# Reshaping a nanobody against the nitroreductase YdjA

The starting design is a 114-residue nanobody that sits across a helix and neighbouring strands of the NAD(P)H nitroreductase YdjA from Flavobacteriales.

Target sequence: MSKATILKEIIEERRSIFPKDYTDKEIPQEVLEEILHAATLAPNHKRTKPWRFKIFKGEEKAKLAAEMQAIYKATQPEQLFLEKKYNDIGFKINKADVVVSIIVNFSGMVPEWEEIAATSMAVQNMYLTCTANNIGCYWSSPKIVDHLKDSLTIEENQKCLGLFYLGSLS

Starting nanobody: QVQLVETGGGLVQPGGSLRLSCTASGFTVRRWDMTWYRQAPGKQRELVAVIYPFKGKKNYTDSVRGRFTISRDNTKNMVYLQMNSLKPEDTAVYYCNVQAFNSWGQGTQVTVSS

Numbering runs sequentially along each chain, without an antibody scheme. The nanobody's CDR1 follows the helix: G26, T28 and R31 make polar contacts with target Q29 and E33, W32 lies against L36, H37 and T40, and D33 forms a salt bridge with nearby K49. From CDR2, F54 touches target H37. In CDR3, A100 pairs its backbone with target F53, F101 rests on L36 and I55, and Q99 and N102 flank R52.

All structures and outcomes here are computed predictions, and none comes from an experiment. Each variant is compared with its parent, the best design up to that point.

## W32S

This replacement is predicted to be very harmful. The parent's tryptophan covers target L36, H37 and T40, whereas with serine the nanobody finds no reliable pose. A small polar side chain probably leaves too much of that helix face bare.

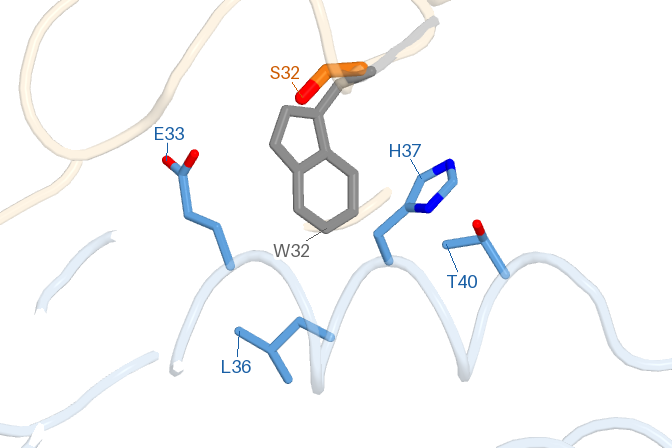
W32S, laid onto the parent's pose near L36, H37 and T40, with the old side chain gray, the new one orange and target residues blue. The close-ups each come from a single predicted structure, whose polar contacts are dashed; the description keeps to bonds found in a majority of the models.

## F27W, Q99R and N102F

Together these are predicted to be harmful. W27 reaches target E33, L36 and I55, where phenylalanine only grazed E33. F102 trades asparagine's contacts with target R52 and Q158 for a backbone bond to F53 and packing against K54, I103, T153 and I154. However, R99 gives up glutamine's hold on target R52 and brings a positive charge close to K49. Repulsion could outweigh the added packing, though Q99R is not tested alone.

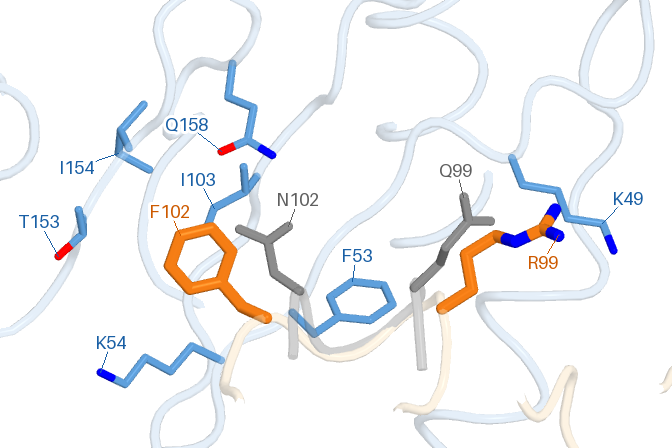
N102F and Q99R among target K49, F53, K54, I103, T153 and I154.

## T28S, F54E and N102F

The prediction for this trio is harmful. S28 keeps threonine's hydrogen bonds to target E33, but E54 loses phenylalanine's contact with H37. F102 lies against target R52, I103 and Q158, without asparagine's hydrogen bond to Q158. Nanobody Q1 also leaves target E60, and Q99 loses its backbone bond to R52. No single replacement can be blamed.

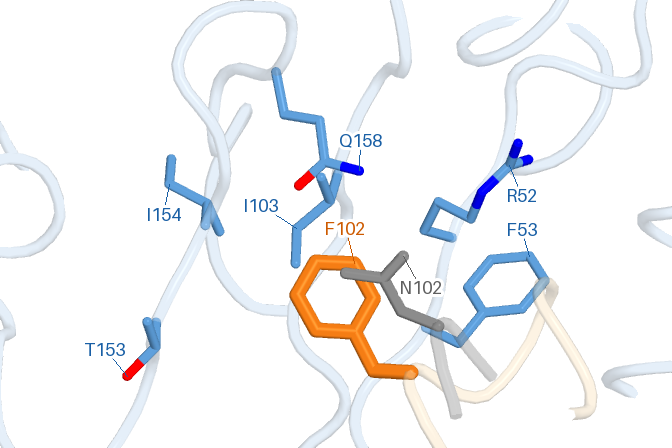
N102F beside target R52, I103 and Q158.

## F27W, F101L and N102F

This combination is predicted to be helpful and becomes the parent. W27 extends from a glancing contact with target E33 to a broad seat on Q29, L32, E33, L36 and I55. The smaller L101 keeps target L36 but releases I55, perhaps making room for the tryptophan. F102 exchanges the hydrogen bond to target Q158 for packing on I103 and K54 as well as R52, whose long side chains can cushion a ring.

Nanobody F54 meanwhile leaves target H37, which R31 now touches. More buried nonpolar surface plausibly explains the gain, but the credit belongs to the set.

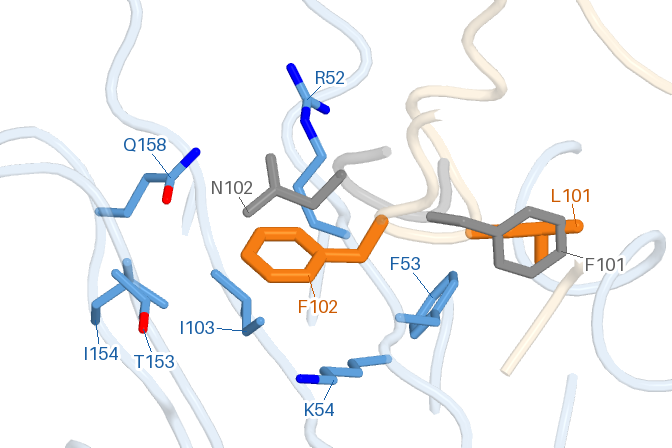
N102F and F101L near target R52, F53, K54 and I103.

## W27G

Glycine here is predicted to be very harmful. The indole bridged the target's helix, around L32 and L36, and strand residue I55; without it, no dependable pose emerges. Lost packing is the likely cause, possibly compounded by a floppier CDR1.

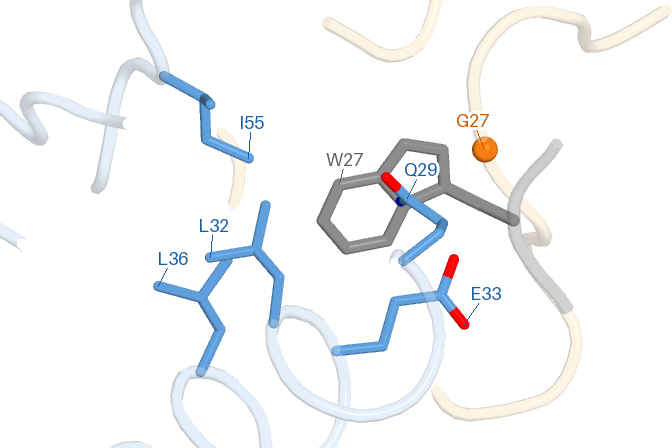
W27G with target Q29, L32, E33, L36 and I55.

## W32F

The smaller ring is predicted to be helpful, and it is carried forward. Phenylalanine touches the same target residues as tryptophan: L36, H37 and T40. Nearby, nanobody R31 gains a salt bridge to target E34, while T28 loses its side-chain bond to E33. The ring may simply fit better, but the contacts do not settle the matter.

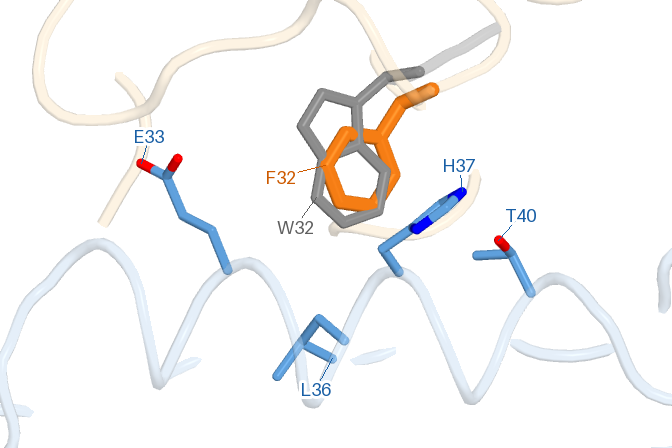
W32F against target L36, H37 and T40.

## R31H, F32M and L101I

These replacements are collectively predicted to be very harmful, leaving no trustworthy pose. In the parent, R31 engages target E34 and H37, F32 covers the adjacent helix face, and L101 meets L36. Histidine is shorter and mostly neutral, methionine lacks a ring, and isoleucine branches nearer the backbone, so any of them might disturb the fit.

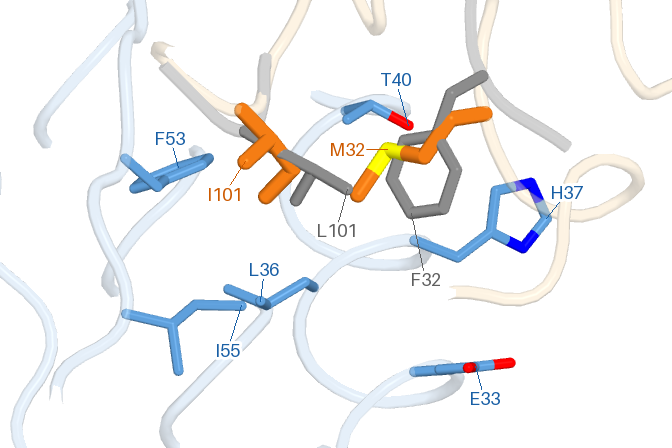
F32M and L101I around target L36, H37, T40 and I55.

## T28S

Serine is predicted to be harmless, with essentially no change, so the parent stays. Either residue bonds to target E33 through its backbone, which suggests that threonine's methyl group matters little. The salt bridge from nanobody R31 to target E34 disappears without apparent cost.

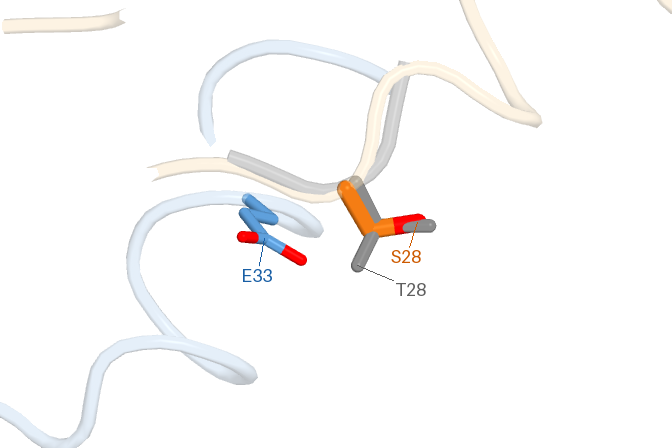
T28S next to target E33.

## R31N

This replacement is predicted to be harmless but no improvement, and is not kept. Asparagine still leans on target H37 while giving up arginine's salt bridge to E34. As the previous variant also suggests, that charge pair seems dispensable.

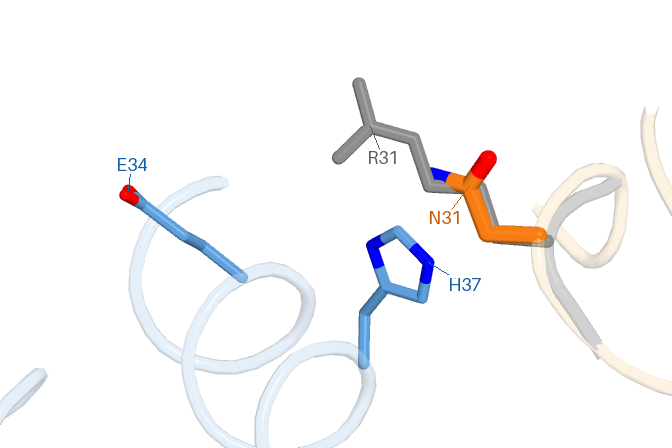
R31N beside target E34 and H37.

## T28D, R31K and D33S

A very harmful effect is predicted for this set, and the nanobody has no convincing placement. D28 would put an acid beside target E33, where threonine made a backbone bond. K31 preserves arginine's charge, but S33 cannot sustain the salt bridge to target K49. Since position 31 tolerates asparagine, the other replacements are the likelier culprits.

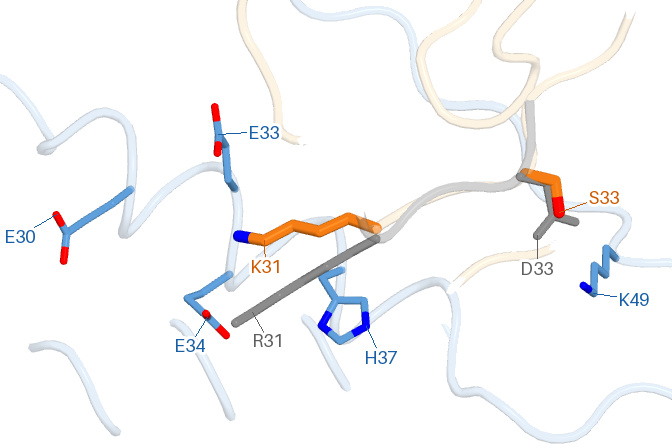
R31K and D33S, laid onto the parent's pose near target E33, E34, H37 and K49.

## F32M

On its own, methionine is predicted to be very harmful. It keeps phenylalanine's contacts with target L36 and T40 but misses H37. Neighbouring packing loosens too: nanobody W27 loses target L32, and L101 loses L36. New hydrogen bonds from nanobody T28 and R31 do not compensate.

Set beside serine, tryptophan and phenylalanine, this suggests that position 32 needs a flat ring and that hydrophobicity alone is insufficient. It could also account for the earlier triple containing F32M.

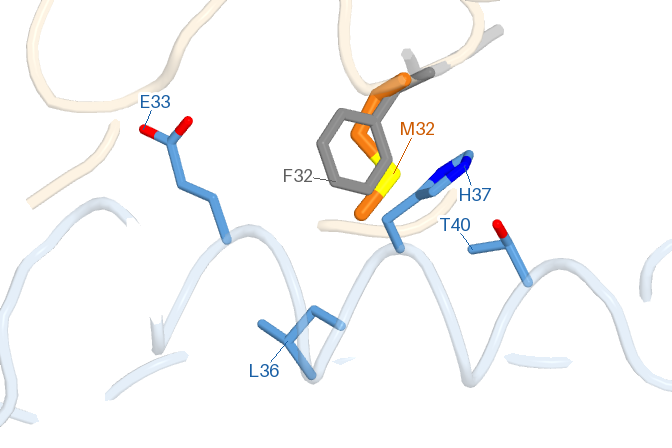
F32M by target L36, H37 and T40.

## F54E

Glutamate at this CDR2 position is predicted to be helpful and joins the parent. Neither the old nor the new side chain holds a steady target contact, so the contacts do not explain the gain. The earlier harmful trio also included F54E, but in a parent whose F54 still touched target H37.

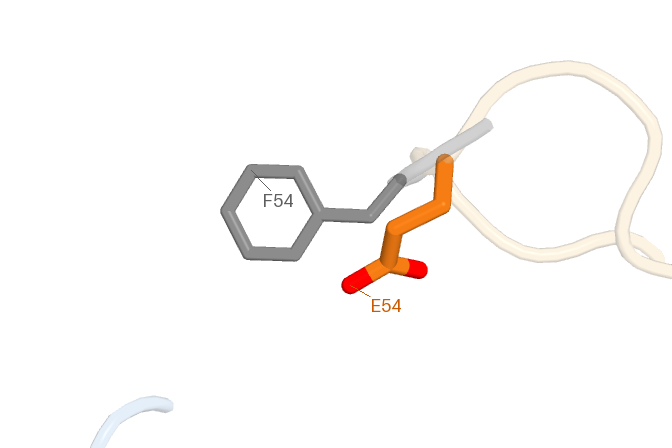
F54E, with no target residue close enough to be drawn.

## W27S, A100E and F102D

This variant is predicted to be very harmful, and no pose is well supported. S27 removes the indole from target L32, L36 and I55, while D102 puts a charge where a ring packed against I103, L152 and I154. E100 adds bulk and charge at the backbone pairing with target F53. Their separate costs are unknown.

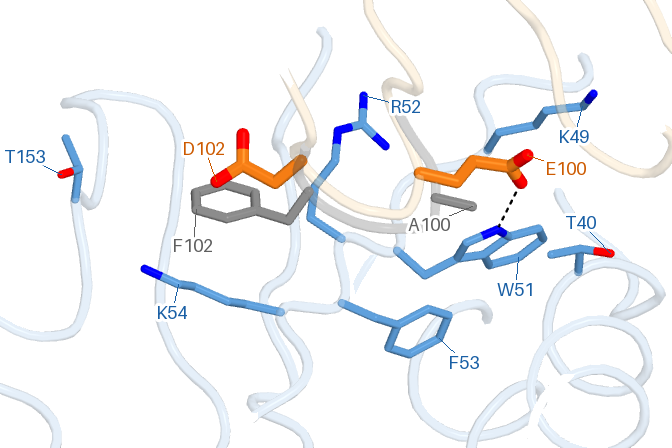
F102D and A100E near target W51, R52, F53 and K54.

## D33G

Removing this side chain is predicted to be very harmful. Aspartate both touches target K49 and pairs with its charge, whereas glycine makes no lasting contact. Nanobody Y52 now meets that lysine, and Q1 loses its bond to the backbone of target I55. This salt bridge appears to matter, although glycine's flexibility may add to the damage.

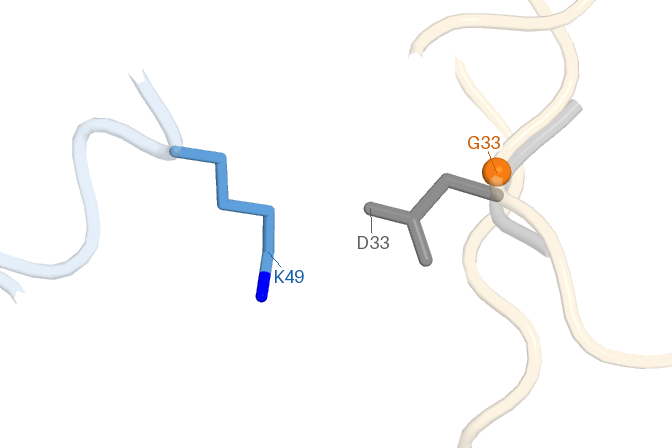
D33G opposite target K49.

## W27K, L101Y and F102T

Taken together, these are predicted to be very harmful, with no credible pose. K27 puts a charge on the nonpolar patch that tryptophan covered, Y101 may crowd leucine's place at target L36, and T102 is probably too short to replace the ring near I103 and I154. The variant cannot separate these effects.

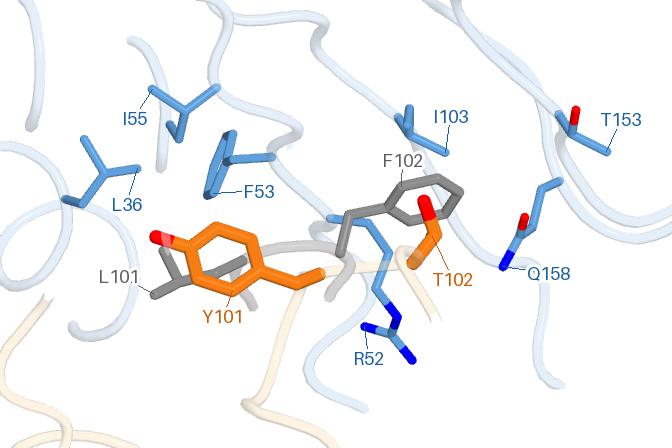
F102T and L101Y, laid onto the parent's pose near target L36, R52, I55 and I103.

## What this target wants

The best design carries F27W, W32F, F54E, F101L and N102F. It is predicted to be a large improvement on the start, with a confidently modelled interface.

Final nanobody: QVQLVETGGGLVQPGGSLRLSCTASGWTVRRFDMTWYRQAPGKQRELVAVIYPEKGKKNYTDSVRGRFTISRDNTKNMVYLQMNSLKPEDTAVYYCNVQALFSWGQGTQVTVSS

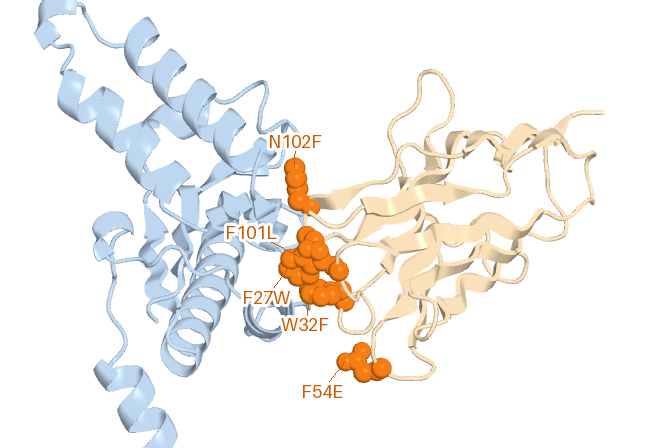
The final complex, with the target pale blue, the nanobody pale orange and side chains that differ from the start as orange spheres.

The predictions favor aromatic packing in CDR1: tryptophan at nanobody position 27 across target L32, E33, L36 and I55, and phenylalanine at 32 over L36, H37 and T40. They also favor aspartate at 33, facing target K49. In CDR3, A100 maintains the backbone pairing with target F53, L101 meets L36, and F102 covers the patch around I103, L152 and I154, although these positions are only varied in combinations.

Nanobody position 28 tolerates serine and 31 tolerates asparagine, while glutamate is favored at 54 once that position is out of contact. The predictions argue against stripping the side chain from 27 or 33, losing the ring at 32 and, less certainly, placing a positive charge at 99 near target K49.